Side-chain replacements in a minibinder against gluconokinase

The target is gluconokinase.

Target sequence: MQHLVVMGVSGSGKTTVALLLAERLGWTFAEADDFHPEANVALMAAGTPLTDEDRAPWLASIAHWVSQRDAEGVSTVLTCSALRRAYRDVLRGGGGRVRFVHLAGDPEVIATRMAARTDHFMPPSLLPSQLATLEPLEDDEDGVVVPIGAPPAQVVDDALRALGLAADR

Starting binder sequence: QEDEEERFVRVYAAFRKRFKEELRRADPENAEEIAEEAIKRFRRANGPYSERMTALLKGMISAFLFFLQ

This is the structural model for those sequences.
Amino acid sequence: MQHLVVMGVSGSGKTTVALLLAERLGWTFAEADDFHPEANVALMAAGTPLTDEDRAPWLASIAHWVSQRDAEGVSTVLTCSALRRAYRDVLRGGGGRVRFVHLAGDPEVIATRMAARTDHFMPPSLLPSQLATLEPLEDDEDGVVVPIGAPPAQVVDDALRALGLAADR
Amino acid sequence: QEDEEERFVRVYAAFRKRFKEELRRADPENAEEIAEEAIKRFRRANGPYSERMTALLKGMISAFLFFLQ
Repeated sequence: MQHLVVMGVSGSGKTTVALLLAERLGWTFAEADDFHPEANVALMAAGTPLTDEDRAPWLASIAHWVSQRDAEGVSTVLTCSALRRAYRDVLRGGGGRVRFVHLAGDPEVIATRMAARTDHFMPPSLLPSQLATLEPLEDDEDGVVVPIGAPPAQVVDDALRALGLAADR
Repeated sequence: QEDEEERFVRVYAAFRKRFKEELRRADPENAEEIAEEAIKRFRRANGPYSERMTALLKGMISAFLFFLQ
């Protein structure tokens, strides 16, 4: 089974790209933000960056969910910022082939997108913290980097091609 | 084809927003019933929809309910 983690900072378009990937592949879709305990949601809504201690139970529950889908023979696509290698290692420990799709873009473009959103799930004030936290995918990690300047449909096509999954069409 | 992809994203976002709002106002014991009714309303309002659209919505709901458990 394969599990795609669409990663990147807030405002990079993770939900849009992940949903379209899941639809194109016929795979199960989930959003990692739905796994946060209420305390984490309150911190993020207040503009307080999460610590690694705050993230640990969140990442563990995502990895557990992935492990259960993998045991059921179900491939998945999920969103998760997954900004540090250590976080990605936890997610990878869930079982199966876990692959990362990093949606990468110009910080100024991302900041503009975040400022324009009417349903500010995460305040733009956290973008500098997320960018400072971001550790790019390393050479030994199974994953791809996909630029976000194009329309979502093109980004999805680019991701599928880079992952070697385009032949499913 | 691009209109279909835009439609998927829009439909997903609207469904997710309404479903989360319903769960927030409800007794947690009713979460599965709320989920069943949300899918029922979706199918009624959108007619015969592709199994992939309904399956994606059920998957999303399953993830929400997994966390609530």

All structures and binding effects described here are computed predictions rather than measurements.

Trial 1. The binder bearing E5D and F64L is predicted to stick about as well as the starting design, which remains the working design. In the binder's first helix, the shorter Asp5 still touches target Leu20 but loses the contact with Ala153 and the salt bridge to Arg24. In its third helix, Leu64 lies against target Asp34 as Phe64 does. Neither that salt bridge nor the aromatic ring appears essential.

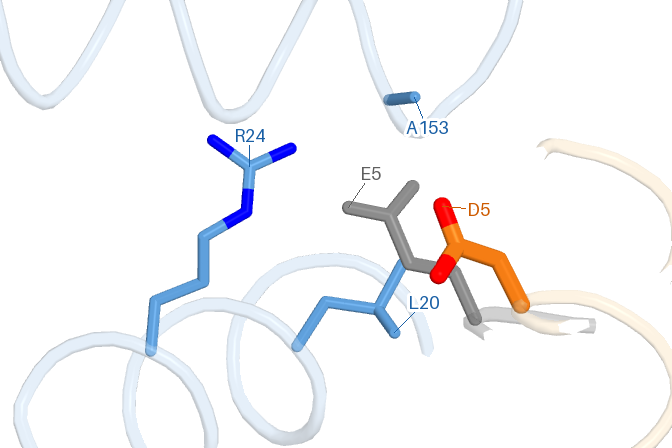
E5D beside target Leu20, Arg24 and Ala153, with the old side chain gray, the new one orange and target residues blue. These views use one predicted model apiece and draw its polar contacts as dashes; the description keeps to bonds found in a majority of the models.

Trial 2. After V9W and Y12F, predicted binding is greatly reduced. In the working design, binder Val9 nestles against target Thr16, Leu19 and Leu20, while binder Tyr12 touches target Thr15, Leu19 and Phe29 and hydrogen-bonds to Glu31. The variant cannot be placed reliably. Tryptophan may be too bulky for the valine's site, and phenylalanine lacks the bonding hydroxyl.

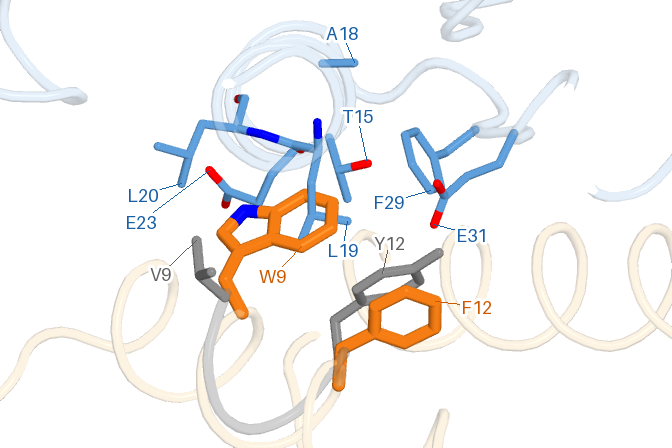
V9W and Y12F, overlaid on the earlier design's pose, near target Thr15, Leu19, Leu20, Phe29 and Glu31.

Trial 3. For F8I and R16Y, the model expects binding to fall sharply. Binder Phe8 originally rests on target Glu23, and binder Arg16 forms salt bridges with target Glu31 and Asp34. Tyrosine has no positive charge to offer this acidic patch, a plausible cause, but there is no dependable structure of the variant complex and F8I may contribute.

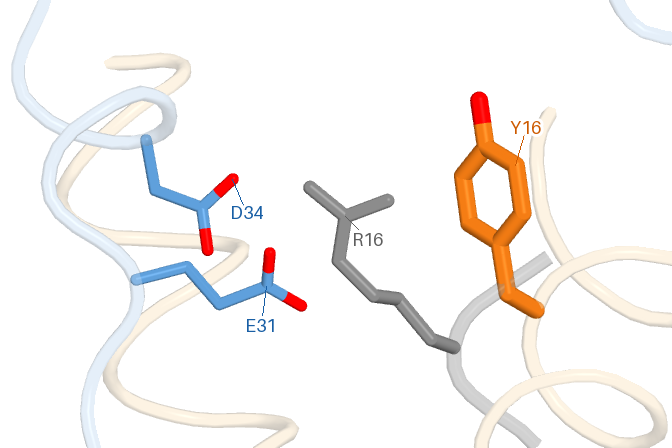
R16Y, overlaid on the earlier design's pose, with target Glu31 and Asp34.

Trial 4. In short, E5K with F66Y is far worse for predicted binding. Lysine puts a positive charge where binder Glu5 pairs with target Arg24, and tyrosine adds a hydroxyl where binder Phe66 meets target His64, Trp65 and Gln68. Repulsion or crowding could follow, though the variant's placement is too uncertain to tell.

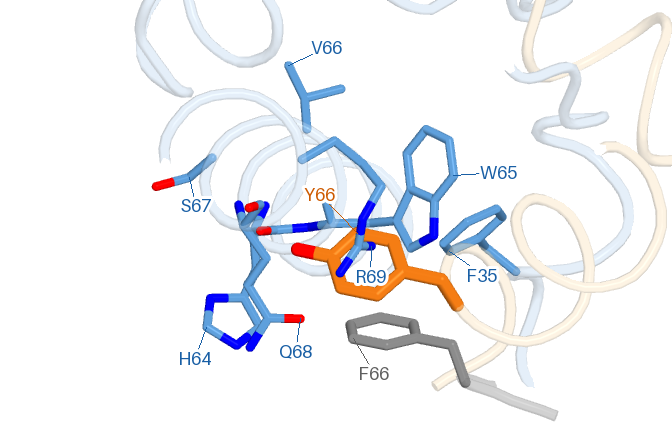
F66Y, overlaid on the earlier design's pose, near target Phe35, His64, Trp65 and Gln68.

Trial 5. The binder bearing A13M and F67A is predicted to stick better than the working design, and both replacements are carried forward. Binder Ala13 has no steady partner, whereas the longer Met13 reaches target Thr15. Binder Ala67 keeps the contact with target Phe35 but gives up His36 and Pro37. The gain could come from methionine's reach, from removing an awkward ring, or from both.

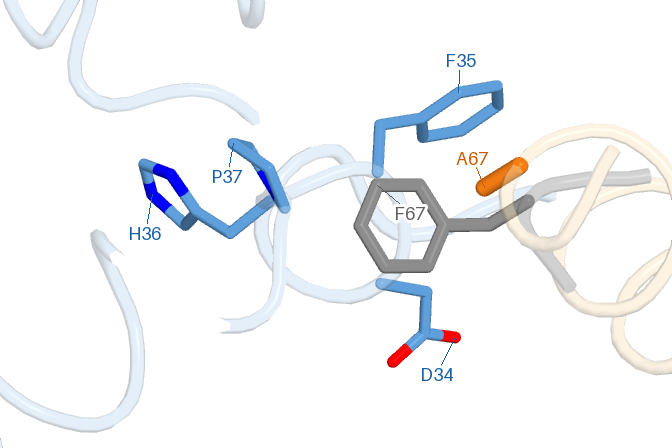
F67A with target Asp34, Phe35, His36 and Pro37.

Trial 6. After Y12F and F66A, computed binding appears reduced. Binder Phe12 stays against target Leu19 and Phe29 but cannot hydrogen-bond to Glu31. Binder Ala66 loses the ring's contacts with target Phe35, His64 and Trp65, and binder Glu5 also parts from target Ala153. Both helices lose interactions, so neither replacement can be singled out.

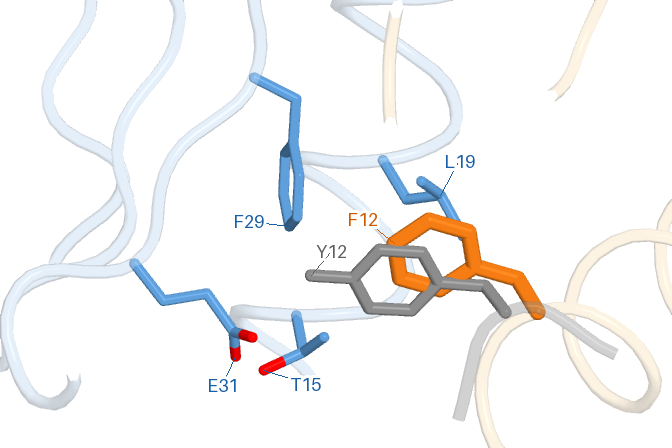
Y12F with target Thr15, Leu19, Phe29 and Glu31.

Trial 7. For Y12I and A67Y, the model expects a steep fall in binding. Isoleucine removes both the ring that meets target Leu19 and Phe29 and the hydroxyl that bonds to Glu31. Tyrosine restores bulk at binder position 67, beside target Phe35. Either could disturb the fit, but no trustworthy pose emerges to show how.

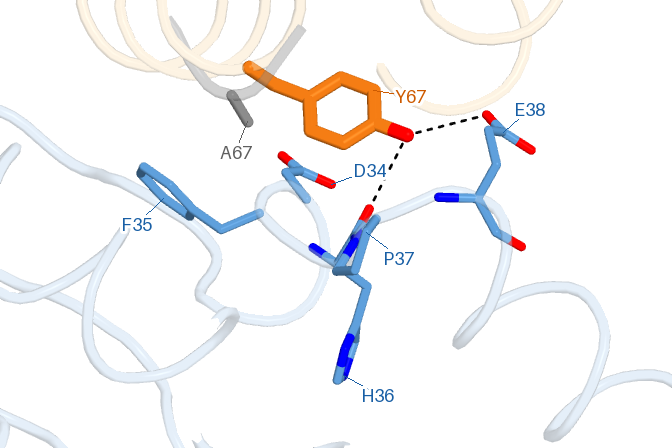
A67Y with target Asp34, Phe35, His36, Pro37 and Glu38.

Trial 8. The verdict on V9I with L56Y is much weaker predicted binding. Binder Val9 and Leu56 both touch the target helix carrying Leu19, the former also at Thr16 and Leu20, the latter at Ala22 and Glu23. The new contacts cannot be assigned with confidence. Both side chains grow, which suggests limited room along this helix.

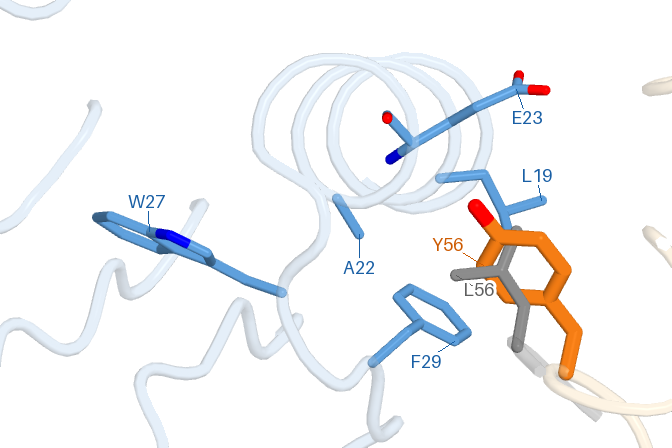
L56Y with target Leu19, Ala22, Glu23, Trp27 and Phe29.

Trial 9. The binder bearing G59S and F66W is predicted to hold the target more tightly, and becomes the working design. Binder Gly59 only grazes the target strand at Thr28 and Phe29, while Ser59 rests on Phe29 and hydrogen-bonds to its backbone. Binder Trp66 retains target Phe35, His64 and Trp65, adds Ser61 and Gln68, and hydrogen-bonds to Gln68.

Elsewhere, binder Tyr12 gains target Thr15 and binder Ala63 gains target Ala30, while the losses include a backbone hydrogen bond between binder Met60 and target Phe29. Each replacement combines added packing with a polar bond, so either may help.

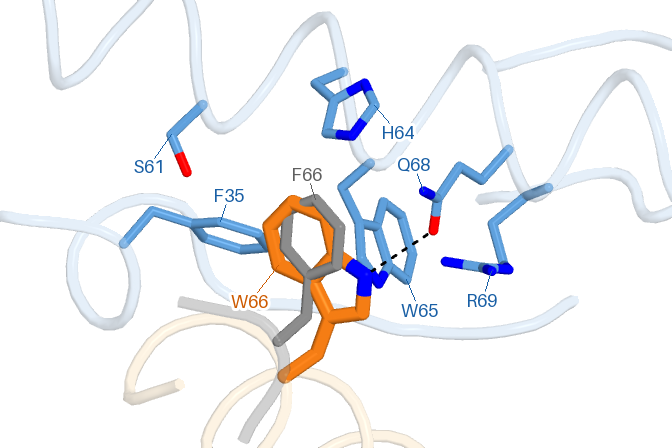
F66W with target Phe35, Ser61, His64, Trp65 and Gln68.

Trial 10. After E5M and F8I, modelled binding is greatly reduced. Binder Met5 keeps target Leu20 and adds Ala153, while binder position 8 shifts from target Leu19 to Glu23. Binder Ser59 and Met60 even gain contact with the target strand. These contacts do not explain the drop.

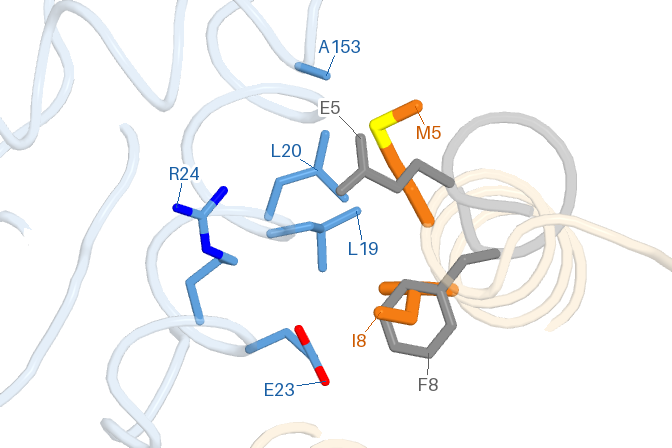
E5M and F8I with target Leu19, Leu20, Glu23, Arg24 and Ala153.

Trial 11. For L56S and A67M, the model expects binding to fall. Binder Leu56 covers target Leu19, Ala22 and Glu23, but the small, polar Ser56 only brushes Leu19. Binder Met67 touches just target Phe35, as alanine does. Binder Ala63 also loses target Ala30, and binder Trp66 loses target Ser61. Reduced nonpolar packing at position 56 is a plausible cause, though it is not isolated.

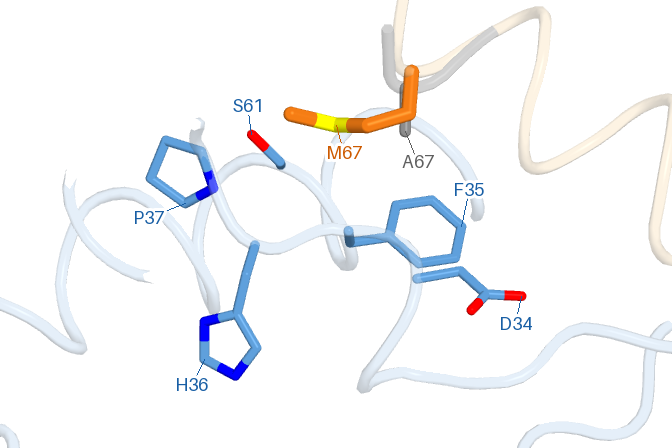
A67M with target Asp34, Phe35, His36, Pro37 and Ser61.

Trial 12. In a word, E5D with N30E is neutral for predicted binding, and the working design stands. Binder Asp5 touches target Leu20 just as Glu5 does, again suggesting that either acid serves. Binder position 30, in the second helix, makes no lasting target contact before or after.

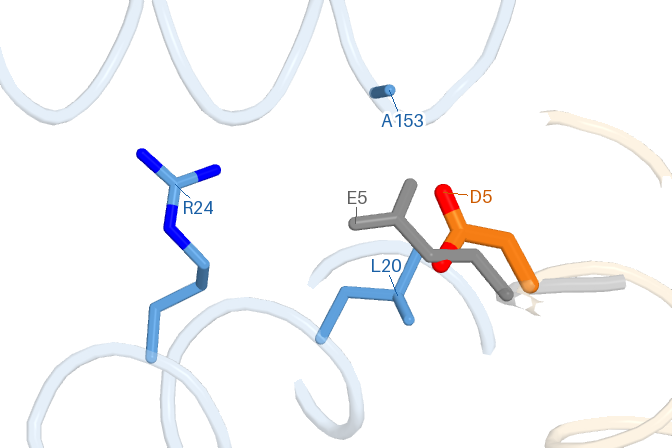
E5D with target Leu20, Arg24 and Ala153.

Trial 13. The binder bearing E5Q and W66F is predicted to stick less well than the working design. Binder Phe66 still meets target Phe35, His64, Trp65 and Gln68, but loses Ser61 and has no indole NH to bond to Gln68. Binder Gln5 keeps target Leu20 and adds Ala153, but is uncharged. The result fits a preference for tryptophan, although the lost charge may matter too.

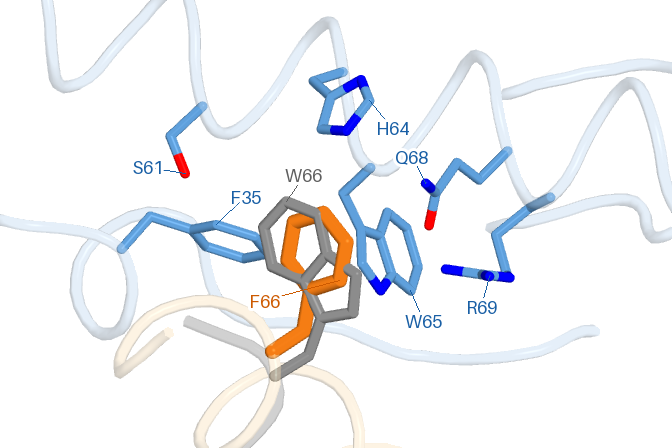
W66F with target Phe35, Ser61, His64, Trp65 and Gln68.

Trial 14. After R52E and A63S, predicted binding appears weaker. Binder Arg52 forms a salt bridge with target Glu23, whereas Glu52 sets one acid against another. Binder Ser63 keeps alanine's contacts with target Ala30 and Trp65, while binder Tyr12 slips from target Thr15 and Phe29. Charge reversal seems the likelier cause, but a hydroxyl at a nonpolar contact could also be costly.

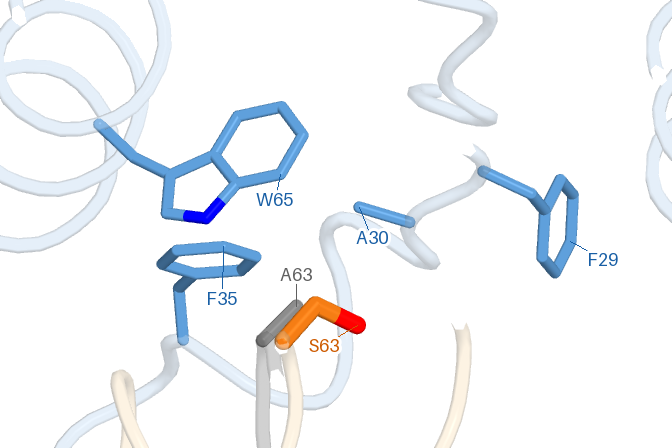
A63S with target Phe29, Ala30, Phe35 and Trp65.

Trial 15. For F8Y and S59N, the model expects binding to drop steeply. Binder Tyr8 keeps target Leu19 and gains a hydrogen bond to Glu23, and binder Lys17 gains a salt bridge to target Asp119. However, binder Asn59 loses serine's bond to the backbone of target Phe29 and scarcely meets the strand. Asparagine may fit this close approach poorly, outweighing the new bonds.

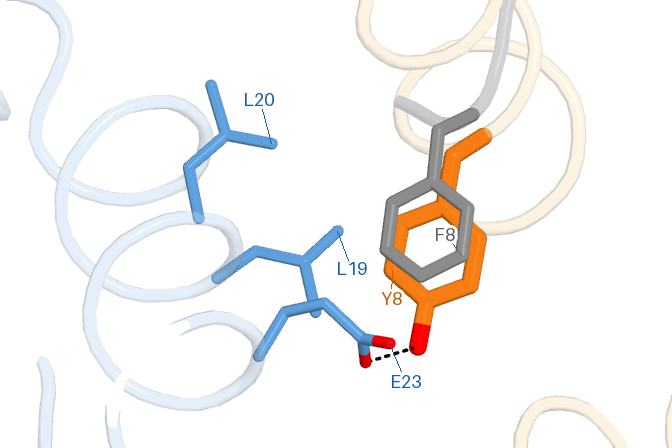
F8Y with target Leu19, Leu20 and Glu23.

Trial 16. Put briefly, F64L with A67P is far worse for predicted binding. Binder Leu64 preserves the contact with target Asp34, but binder Pro67 leaves target Phe35 and only skims Asp34. Since F64L is tolerated in trial 1, suspicion falls on proline, which lacks a backbone NH and may distort the end of the third helix.

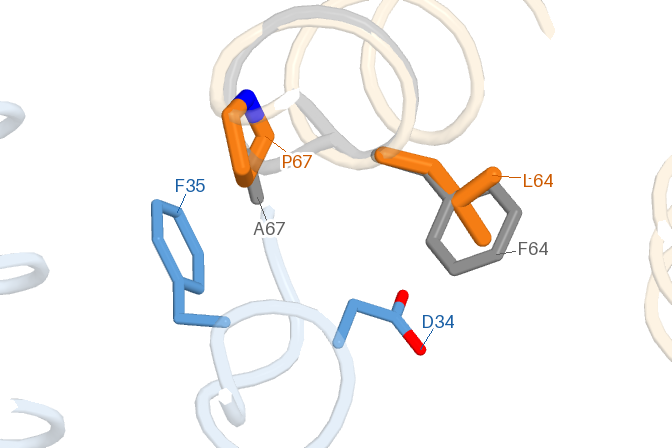
A67P and F64L with target Asp34 and Phe35.

Trial 17. The binder bearing Y49V and L56V is predicted to stick better, and takes over as the working design. Binder position 49, in a loop, has no steady target contact with either side chain. Binder Val56 keeps target Ala22 and Glu23 and trades Leu19 for Phe29. Among other shifts, binder Arg16 loses its salt bridge to target Asp34 and bonds to Thr15, while binder Lys20 pairs with target Glu31. The smaller Val56 may let the helices settle differently, though an indirect effect of Y49V is possible.

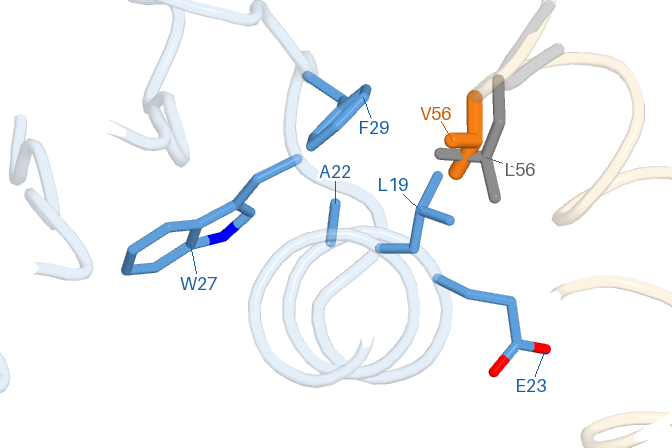
L56V with target Leu19, Ala22, Glu23, Trp27 and Phe29.

Trial 18. After R16K and N30E, predicted binding appears about unchanged, so neither is adopted. Binder Lys16 keeps the salt bridge to target Glu31 but loses arginine's packing there and its hydrogen bond to Thr15. Binder Glu30 again finds no steady partner. Together with trial 3, this suggests that positive charge matters more than exact shape at position 16.

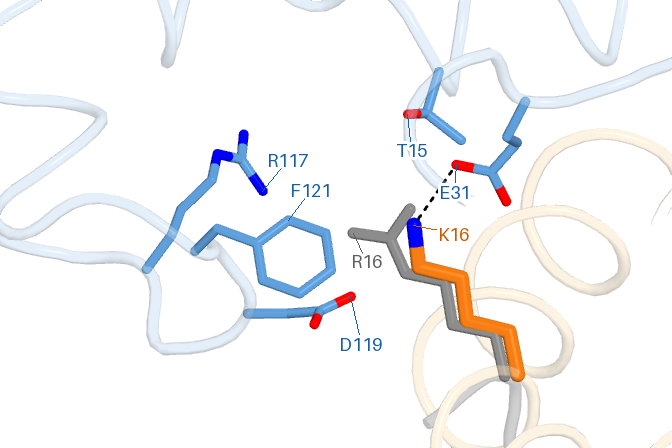
R16K with target Thr15, Glu31, Arg117, Asp119 and Phe121.

The best design overall comes from trial 17. It carries A13M, Y49V, L56V, G59S, F66W and F67A, has a confidently modelled interface, and is predicted to bind far better than the starting design.

Final binder sequence: QEDEEERFVRVYMAFRKRFKEELRRADPENAEEIAEEAIKRFRRANGPVSERMTAVLKSMISAFLWALQ

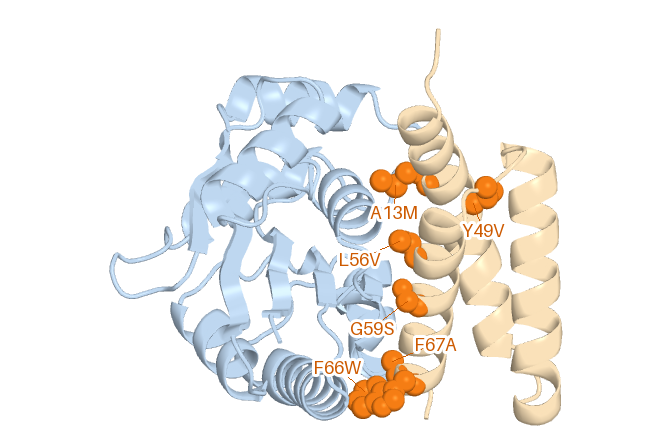
The whole final complex, with the target pale blue, the binder pale orange and side chains that differ from the start as orange spheres.

The predictions favor an interface carried by the binder's first and third helices, although paired replacements make each positional preference an inference. On the first helix, they favor an acid at position 5 near target Leu20 and Arg24, a compact valine at 9 against target Thr16 and Leu20, and tyrosine at 12 bonding to target Glu31. Methionine at 13 reaches target Thr15, and positive side chains at 16 and 20 complement the target's Glu31 and Asp34 patch.

On the third helix, they favor arginine at 52 near target Glu23, a modest nonpolar residue at 56, and serine at 59, which joins the backbone of binder Met60 in bonding to the target strand at Phe29. Alanines at 63 and 67 flank a tryptophan at 66 that spans target Phe35, His64 and Trp65 and bonds to Gln68.

The predictions disfavor designs that enlarge binder positions 9 or 56, replace Phe8 or Tyr12, shrink position 66, remove or reverse the charge at 5, 16 or 52, or put asparagine at 59 or a bulky residue or proline at 67.